# Antibody Fv variants against an Asgard Amphi-Trp protein

The target was an Amphi-Trp domain-containing protein from the Asgard group, possibly a single domain of it.

Target sequence: MDIDQFEFEEELTQNALADLLEKVADEIRKGESLELPMPSLREGVITLPLNEPIETGIEVKLRKSKIRLNIALGWTRFDFAEVGD

Starting Fv, numbered sequentially along each chain: VH: EVQLQESGPSLVKPSQTLSLTCSVTGDSISNYRWSWIRKFPGNKLEYMGYINSAGSIYYHPSLKSRISITRDTSKNQYYLQLNSVTTEDTATYYCARSFLDYWGQGTSVTVSS VL: DIVLTQSPATLSVTPGDSVSLSCRASQSAVFFLHWYQQKSHESPRLLIKYAAALESGIPSRFSGSGSGTDFTLSINSVETEDFGMYFCQQSFSLPYTFGGGTKLEIK

Modelled complex:
């Protein structure tokens, strides 16, 4: 499977999270690309070309002592056809 | 190409209000967060606050009682108002886009009798 | 408030030298630490974002590293246009704060 997966997991303050989501919202609204911090990469960021429609899911799990909010976004890449190397 | 330019008085008397304008070209101000930052003599930088694309505002706690940041999207400008200034407000004032990726040239403001 | 302490305050070098500038945070900023250059009579210029990400248009001789409380800006083979002030800035916690700066000057 040709699957590249990149992730980070951090505990953020409310303000740091809000700043990140605001940046994402601004970039989605502009409609060109989405740049996310990705410390696991040598470059420190990942840049994703945006494409409509954007599949959007919101899931809330309520537990006795915990709440989990998942926001899932997905779209088809313009150039997903692989050219052999 | 995004350009930011500060304008306003270079000299303000104590107890008066400092009013500055940031004029933006190359982008619509309704699409981004816009910040004010100042640099004191001695190279100390202070983040003063922002107005974001939704019109929401943040002010540094030490300035909260005397600062106002507003915008006029029809003129593509945003503004700083700092009330009741003292000589400690003497600084170079910058406007900046978004998460500080583009800065204006800066405008020097002296507060003096 | 997260206090950022930069060292050294002044760094005197000859063009071609490689240097490292330090920024220490009083509390963890995770990777929300950014570096700016400010030359005389110019506005600040963003060099590095998120501790290690090089801003578009910035020469590759600039690099950033670190996380948490200790951060480093490195310049491999300093050029004459690199002399000036360097500031770190954290965006993890409001109010955003800046370091006191390191002056890079010709020896």
């Amino acid at each position: 499977m040709d699957i590249d997966q990149f992730e980070f997991e951090e505990e953020l303050t409310q303000n740091a999270l809000a700043d990140l989501l605001e940046k994402v919202a601004d970039e989605i609204r502009k409609g060109e690309s989405l740049e996310l911090p990705m410390p696991s990469l040598r470059e420190g960021v990942i840049t994703l070309p945006l494409n409509e429609p954007i599949e959007t899911g919101i899931e809330v799990k309520l537990r006795k002592s915990k709440i989990r909010l998942n926001i899932a976004l997905g779209w088809t890449r313009f150039d997903f056809a692989e050219v052999g190397d | 190409e995004v350009q930011l330019q500060e304008s306003g008085p270079s000299l303000v008397k104590p107890s008066q209000t400092l009013s500055l304008t940031c004029s933006v070209t190359g982008d619509s101000i309704s699409n981004y967060r816009w910040s004010w930052i100042r640099k004191f003599p001695g190279n100390k930088l202070e983040y003063m606050g922002y107005i974001n694309s939704a019109g929401s505002i943040y002010y540094h706690p030490s300035l909260k009682s005397r600062i106002s940041i507003t915008r006029d999207t029809s003129k593509n400008q945003y503004y700083l108002q700092l009330n009741s200034v003292t000589t400690e407000d003497t600084a170079t004032y910058y406007c900046a886009r978004s998460f500080l990726d583009y800065w204006g040239q800066g405008t020097s403001v002296t507060v003096s009798s | 408030d997260i206090v950022l302490t930069q060292s050294p305050a002044t760094l005197s070098v000859t063009p071609g030298d490689s240097v490292s500038l330090s920024c220490r945070a009083s509390q963890s900023a995770v990777f929300f630490l950014h570096w700016y250059q400010q030359k005389s009579h110019e506005s600040p210029r963003l060099l590095i974002k998120y501790a290690a990400a090089l801003e578009s248009g910035i020469p590759s001789r600039f690099s950033g590293s670190g996380s948490g409380t200790d951060f480093t800006l490195s310049i491999n083979s300093v050029e004459t246009e690199d002399f000036g002030m360097y500031f770190c800035q954290q965006s993890f916690s409001l109010p955003y704060t800046f370091g006191g700066g390191t002056k890079l000057e010709i020896k």

All structures and binding outcomes described here were computed predictions, not measurements.

## 1. VH p.Asp27Gln

VH Asp27, in CDR-H1, only grazed target Lys30. Modelled against the target, the variant showed essentially no change in affinity. The glutamine made no lasting contact, suggesting that this position was peripheral. Nearby, VH Tyr32 settled against target Asp26, while VH Ser53 lost its hydrogen bond to that residue. The parent was kept.

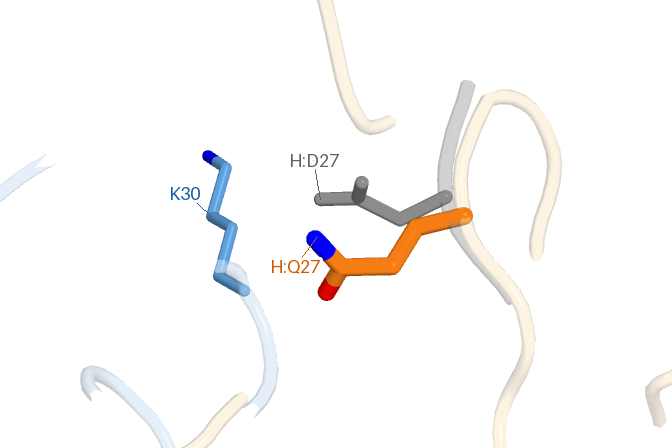
VH p.Asp27Gln near target Lys30, with the old side chain gray, the new one orange and target residues blue. Throughout, dashed lines are the polar contacts of just the one model drawn; the text follows the consensus of the predictions, so the two can differ.

## 2. VH p.Ser53Asn

VH Ser53, in CDR-H2, hydrogen-bonded to target Asp26. The asparagine variant was predicted to bind about as strongly. It made the same bond, so either small polar donor appeared to suit the carboxylate. Serine stayed.

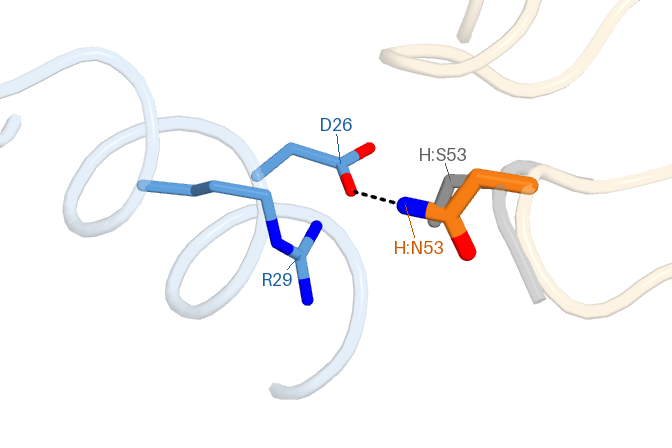
VH p.Ser53Asn with target Asp26 and Arg29.

## 3. VL p.Tyr96Phe

VL Tyr96, in CDR-L3, hydrogen-bonded to Asp19 on the target's helix. Relative to the parent, removing its hydroxyl weakened the predicted association. No reliable pose emerged, but a wholly nonpolar ring may have been a poor neighbor for the charged aspartate. The mutation was dropped.

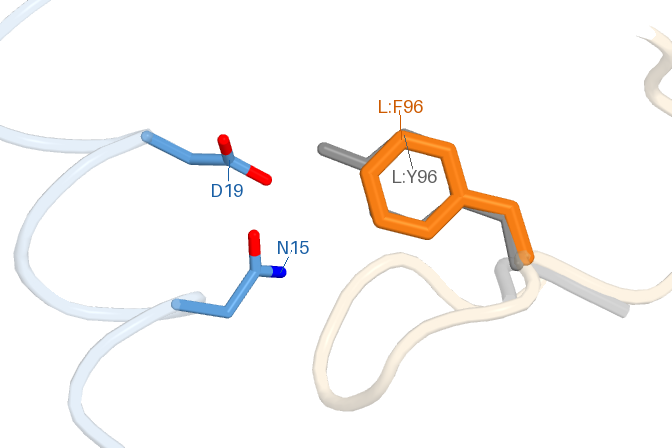
VL p.Tyr96Phe with target Asn15 and Asp19.

## 4. VL p.Phe31Trp

VL Phe31, in CDR-L1, lay against target Phe8, Pro37 and Pro39. With tryptophan there, the model had the variant roughly matching the parent as a binder. The larger ring covered the same residues, so this nonpolar patch seemed to accept either aromatic. Elsewhere, VL Phe32 reached target Ala16 and VH Ser53 lost its bond to target Asp26. The parent was retained.

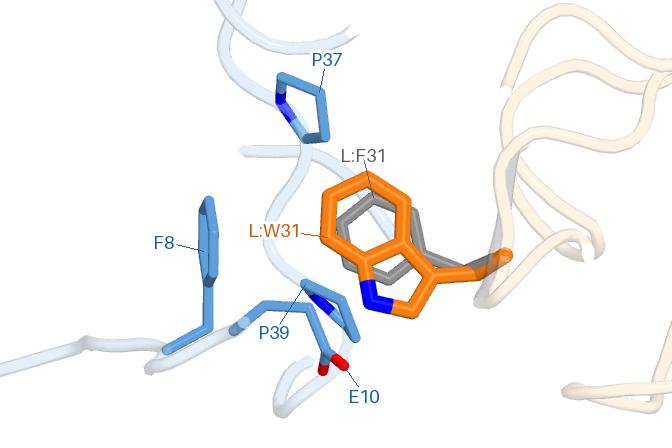
VL p.Phe31Trp with target Phe8, Glu10, Pro37 and Pro39.

## 5. VL p.Tyr96Asn

This mutation replaced VL Tyr96, the hydrogen-bond partner of target Asp19, with a short amide. Computed affinity was about unchanged. The asparagine only brushed target Asn15, and VL Phe32 gained contact with target Ala16. The bond to Asp19 thus looked dispensable, and the phenylalanine's problem was more likely its nonpolar bulk beside a charge. Tyrosine stayed.

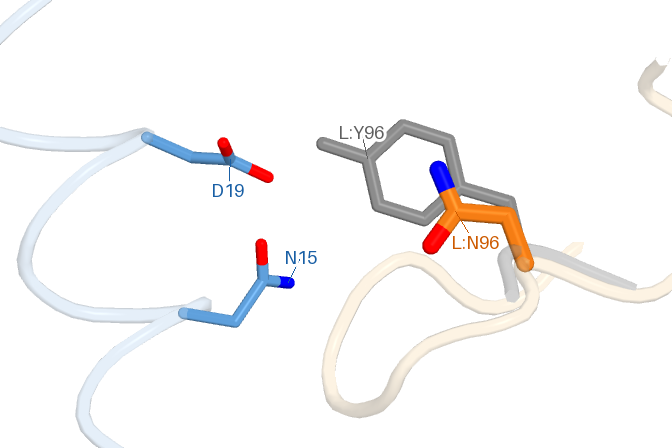
VL p.Tyr96Asn with target Asn15 and Asp19.

## 6. VL p.Leu94Thr

VL Leu94, in CDR-L3, rested on target Asn15. The threonine variant was predicted to bind more strongly. It kept that contact, while VL Tyr96 gained a hydrogen bond to target Asn15 and VL Phe32 met target Ala16. A hydroxyl-bearing side chain probably suited the polar start of the helix better than leucine. This variant became the parent.

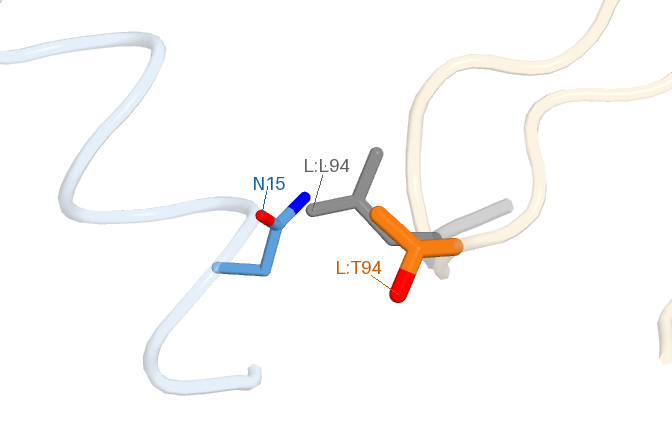
VL p.Leu94Thr with target Asn15.

## 7. VH p.Asn31Ser

VH Asn31, in CDR-H1, lightly touched target Asp26 and Arg29. Shortening it to serine did not appreciably alter the modelled association. The serine merely skimmed target Asp26, so neither side chain seemed to contribute much. The mutation was not kept.

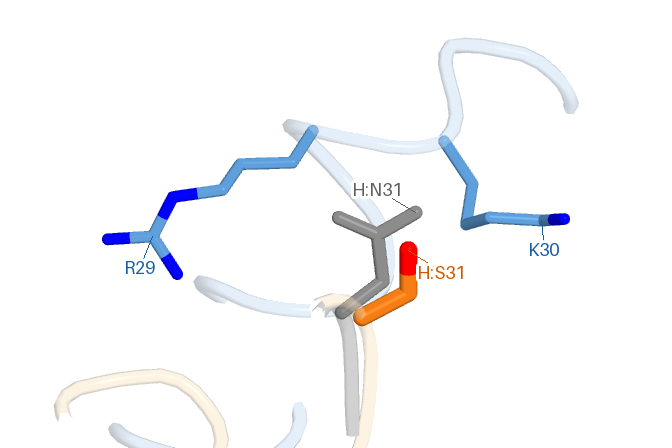
VH p.Asn31Ser with target Arg29 and Lys30.

## 8. VH p.Tyr32Ser, VH p.Phe99Met and VL p.Phe92Tyr

VH Tyr32 grazed target Asp26 and Lys30, and VH Phe99, in CDR-H3, lay across target Asp19, Glu22 and Lys23. VL Phe92, in CDR-L3, covered target Leu12, Thr13 and Ala16, with a backbone hydrogen bond to Thr13.

Against this combination, the parent remained the better predicted binder and was kept. VH Ser32 hydrogen-bonded to target Lys30, and VL Tyr92 added bonds to the target backbone at Glu11 and Thr13. However, VH Met99 held no stable contact, and VL Phe32 left target Ala16. Losing the flat ring against the helix was a plausible cause, though it was not isolated.

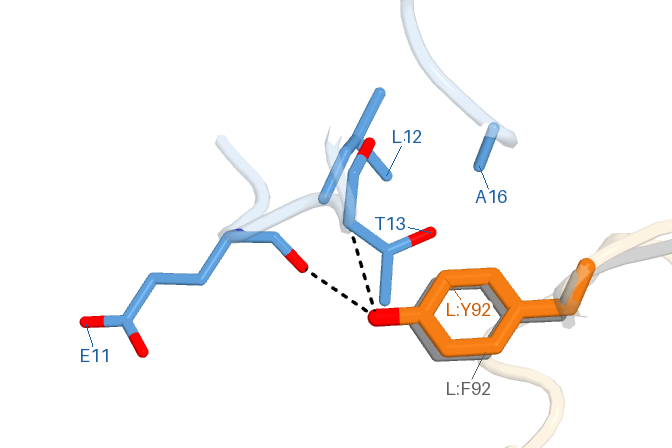
VL p.Phe92Tyr with target Glu11, Leu12, Thr13 and Ala16.

## 9. VL p.Thr94Tyr

VL Thr94 sat against target Asn15. The tyrosine variant showed no real change in predicted affinity. It contacted target Asn15 and Asp19 and hydrogen-bonded to the latter, but the links from VL Tyr96 to target Asn15 and VL Phe32 to target Ala16 disappeared. Gains and losses may have cancelled, with polar character mattering more than size. Threonine stayed.

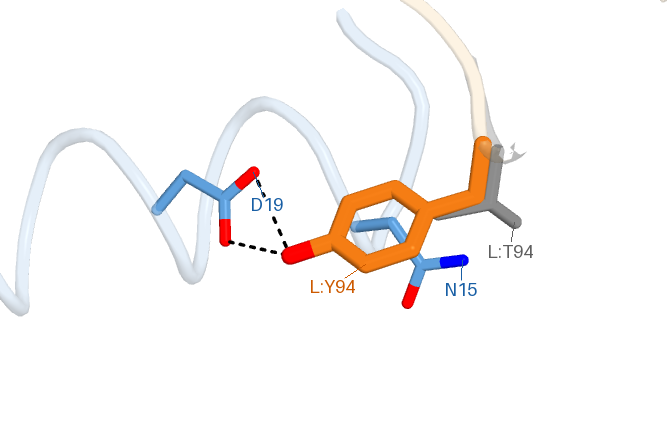
VL p.Thr94Tyr with target Asn15 and Asp19.

## 10. VH p.Tyr32Glu, VL p.Val30Ser and VL p.Ala52Lys

VH Tyr32 had only glancing contact with target Asp26 and Lys30. VL Val30, in CDR-L1, pressed against target Glu10, and VL Ala52, in CDR-L2, scarcely reached target Glu43.

The variant was expected to bind more strongly, and it became the parent. VH Glu32 formed a salt bridge with target Lys30, despite lying near the like charge of target Asp26. VL Ser30 hydrogen-bonded to target Glu10. VL Lys52 lay along target Pro39 and Gly44 and bonded to the backbone of Pro39 and Leu41, as an amine can with exposed loop carbonyls. Each mutation supplied a polar partner, but their contributions could not be separated.

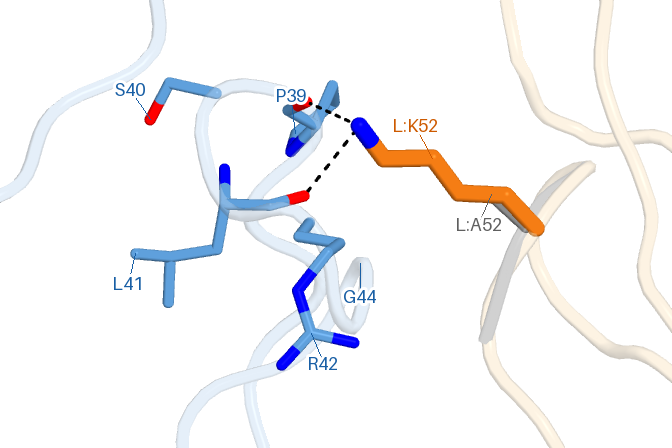
VL p.Ala52Lys with target Pro39, Ser40, Leu41, Arg42 and Gly44.

## 11. VL p.Phe32Leu

VL Phe32, in CDR-L1, packed against target Leu12 and Ala16. Relative to the parent, leucine strengthened the predicted association, and the mutation was carried forward. The leucine only brushed those residues, VL Phe92 lost target Ala16, and VL Tyr50 gained target Val45. The contacts did not clearly explain the gain, although less bulk may have let the loops seat differently.

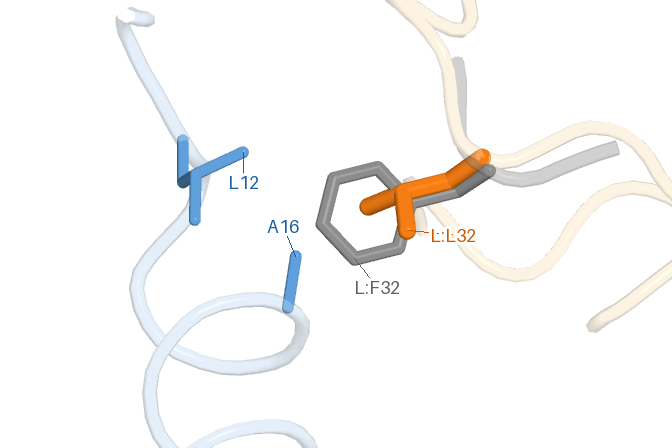
VL p.Phe32Leu with target Leu12 and Ala16.

## 12. VH p.Glu32Asp, VH p.Phe99Gly and VL p.Tyr50Arg

VH Glu32 paired with target Lys30, and VH Phe99 covered target Asp19, Glu22 and Lys23. VL Tyr50, in CDR-L2, lay on target Pro37 and Val45.

The parent was by far the better binder in the prediction, and it stayed. The variant had no dependable pose. Removing a ring from the helix, putting a charge on a nonpolar patch and shortening the salt-bridging acid could each have contributed.

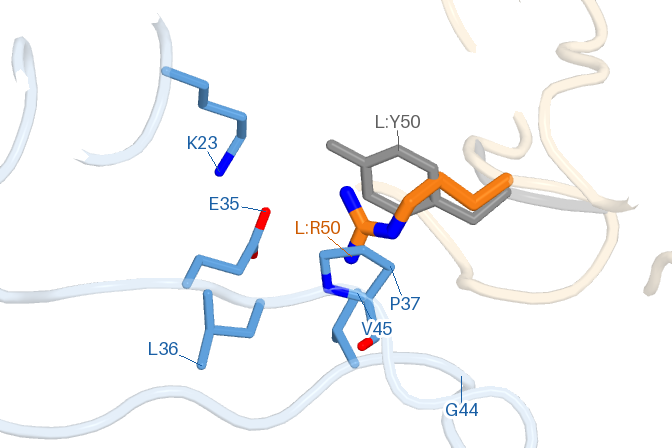
VL p.Tyr50Arg laid onto the parent's pose, with target Lys23, Glu35, Leu36, Pro37, Gly44 and Val45.

## 13. VH p.Ser53Tyr, VL p.Phe31Leu and VL p.Tyr50Arg

VH Ser53 bonded to target Asp26. VL Phe31 contacted target Phe8, Glu10, Pro37 and Pro39, and VL Tyr50 contacted target Pro37 and Val45.

Modelled against the target, the variant showed a large loss in affinity and was discarded. It could not be placed with confidence. Both rings around target Pro37 were gone, which probably mattered because proline packs well against aromatic faces. Crowding by VH Tyr53 was also possible.

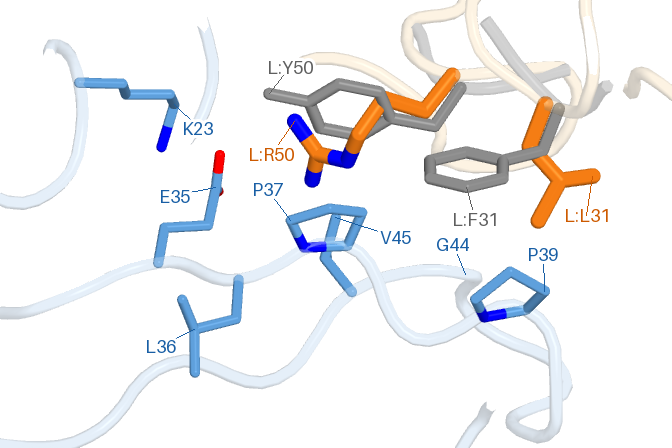
VL p.Phe31Leu and p.Tyr50Arg laid onto the parent's pose, with target Lys23, Glu35, Leu36, Pro37, Pro39, Gly44 and Val45.

## 14. VH p.Glu32Asn, VL p.Ala53Leu and VL p.Phe92Lys

VH Glu32 made the salt bridge to target Lys30. VL Ala53, in CDR-L2, fitted against target Gly44 and Val45, while VL Phe92 covered target Leu12 and Thr13.

The variant was predicted to bind far less strongly and was not kept. Without a credible pose, the cause remained open: asparagine lacked the charge for the salt bridge, leucine may have overfilled a close fit, and lysine brought a charge toward target Leu12.

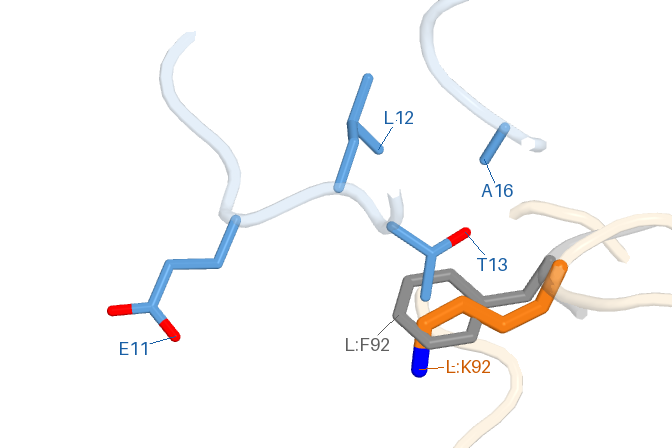
VL p.Phe92Lys with target Glu11, Leu12, Thr13 and Ala16.

## 15. VH p.Asn31Ser, VH p.Ala54Gly and VL p.Phe92Tyr

VH Asn31 skimmed target Asp26 and Lys30, and VH Ala54, in CDR-H2, had no persistent contact. VL Phe92 lay on target Leu12 and Thr13, its backbone bonded to Thr13.

Together, the mutations left the computed association about the same, and the parent stayed. Both VH positions remained marginal. VL Tyr92 preserved the ring's contacts and added a bond to the backbone of target Glu11. Its apparent tolerance here pointed toward the VH mutations as the source of the loss in variant 8.

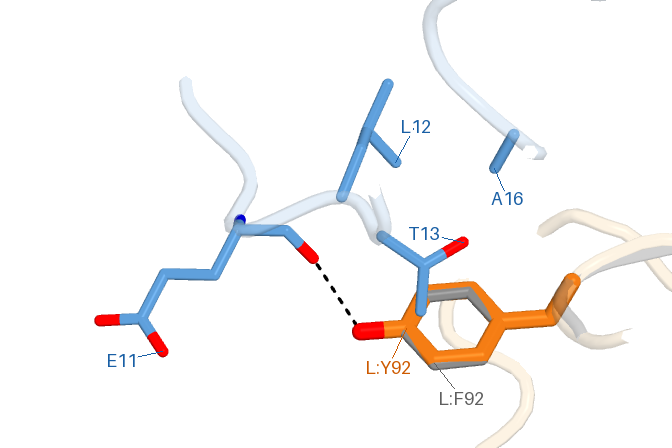
VL p.Phe92Tyr beside target Glu11, Leu12, Thr13 and Ala16.

## 16. VL p.Leu32Glu, VL p.Tyr50Ile and VL p.Phe92Thr

VL Leu32 lightly touched target Leu12 and Ala16. VL Tyr50 covered target Pro37 and Val45, and VL Phe92 covered target Leu12 and Thr13.

The model favored the parent as a binder by a wide margin, so it was retained. No trustworthy pose was found. The variant had lost both rings and introduced an acid near nonpolar residues on an already acidic target, any of which might have hurt.

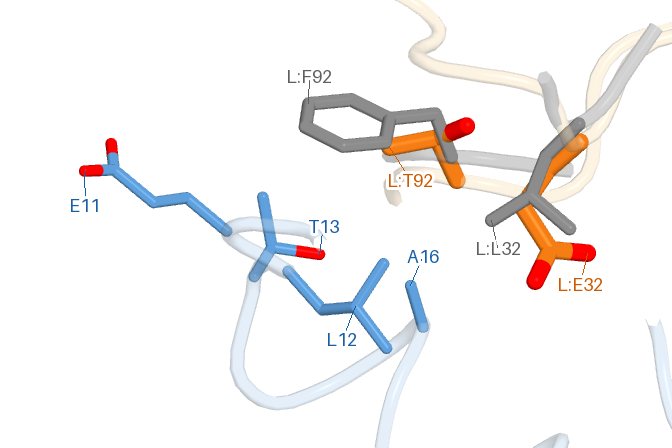
VL p.Phe92Thr and p.Leu32Glu with target Glu11, Leu12, Thr13 and Ala16.

## 17. VL p.Lys49Gln, VL p.Tyr50Ile and VL p.Phe92Ile

VL Lys49, a framework residue, formed a salt bridge with target Glu35. VL Tyr50 rested on target Pro37 and Val45, and VL Phe92 on target Leu12 and Thr13.

The variant showed a loss in predicted affinity and was dropped. VL Gln49 hardly reached target Glu35, VL Ile50 held only target Pro37, and VL Ile92 kept only the backbone bond to target Thr13. VL Ala53 also lost target Val45, and VL Thr94 lost target Asn15. Branched side chains apparently covered less than the rings had, but the missing salt bridge could equally have contributed.

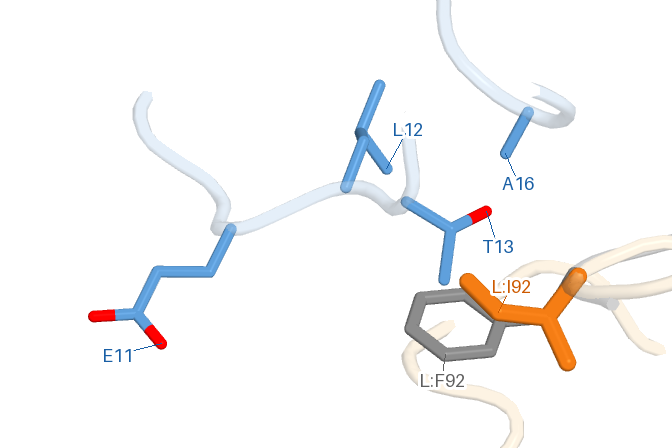
VL p.Phe92Ile with target Glu11, Leu12, Thr13 and Ala16.

## The resulting design

Variant 11 was the best overall, carrying VH p.Tyr32Glu and VL p.Val30Ser, p.Phe32Leu, p.Ala52Lys and p.Leu94Thr. It was predicted to bind far better than the starting Fv, with moderate confidence in the modelled interface.

Final sequence: VH: EVQLQESGPSLVKPSQTLSLTCSVTGDSISNERWSWIRKFPGNKLEYMGYINSAGSIYYHPSLKSRISITRDTSKNQYYLQLNSVTTEDTATYYCARSFLDYWGQGTSVTVSS VL: DIVLTQSPATLSVTPGDSVSLSCRASQSASFLLHWYQQKSHESPRLLIKYAKALESGIPSRFSGSGSGTDFTLSINSVETEDFGMYFCQQSFSTPYTFGGGTKLEIK

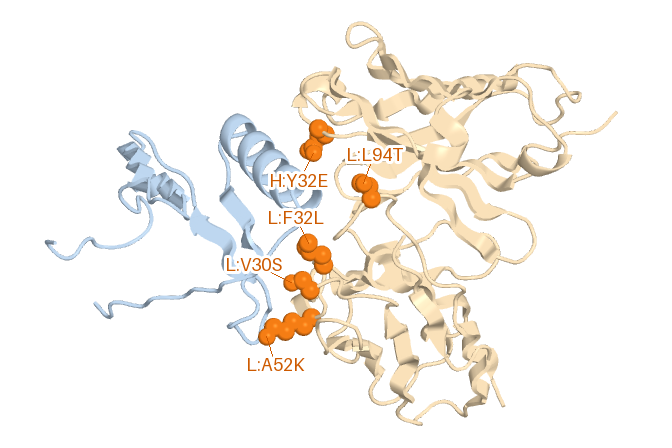
The final complex, with the target pale blue, the Fv pale orange and side chains that differ from the start as orange spheres.

## What the predictions favored

Along the target's helix, the predictions favored charged and polar partners around an aromatic VH Phe99. VH Arg33, never varied, paired with target Asp19 and Glu22, and VH Asn52 also bonded to Glu22. Target Asp26 accepted serine or asparagine at VH 53, and target Lys30 paired with VH Glu32. Near target Asn15 and Asp19, threonine or tyrosine suited VL 94, and tyrosine or asparagine suited VL 96.

On the target's loops and strands, the favored designs kept rings on nonpolar patches: phenylalanine or tryptophan at VL 31 and tyrosine at VL 50 around target Pro37, and phenylalanine or tyrosine at VL 92 over target Leu12. Leucine was preferred to phenylalanine at VL 32, and alanine fitted at VL 53. Around these, VL Ser30 met target Glu10, VL Lys49 met target Glu35, and VL Lys52 met the target backbone at Pro39 and Leu41.

The predictions argued against phenylalanine at VL 96 and against nonaromatic replacements at VH 99 or VL 31, 50 and 92, although those replacements were only tried alongside other mutations. The changes tried at the peripheral VH positions 27, 31 and 54 offered no predicted benefit.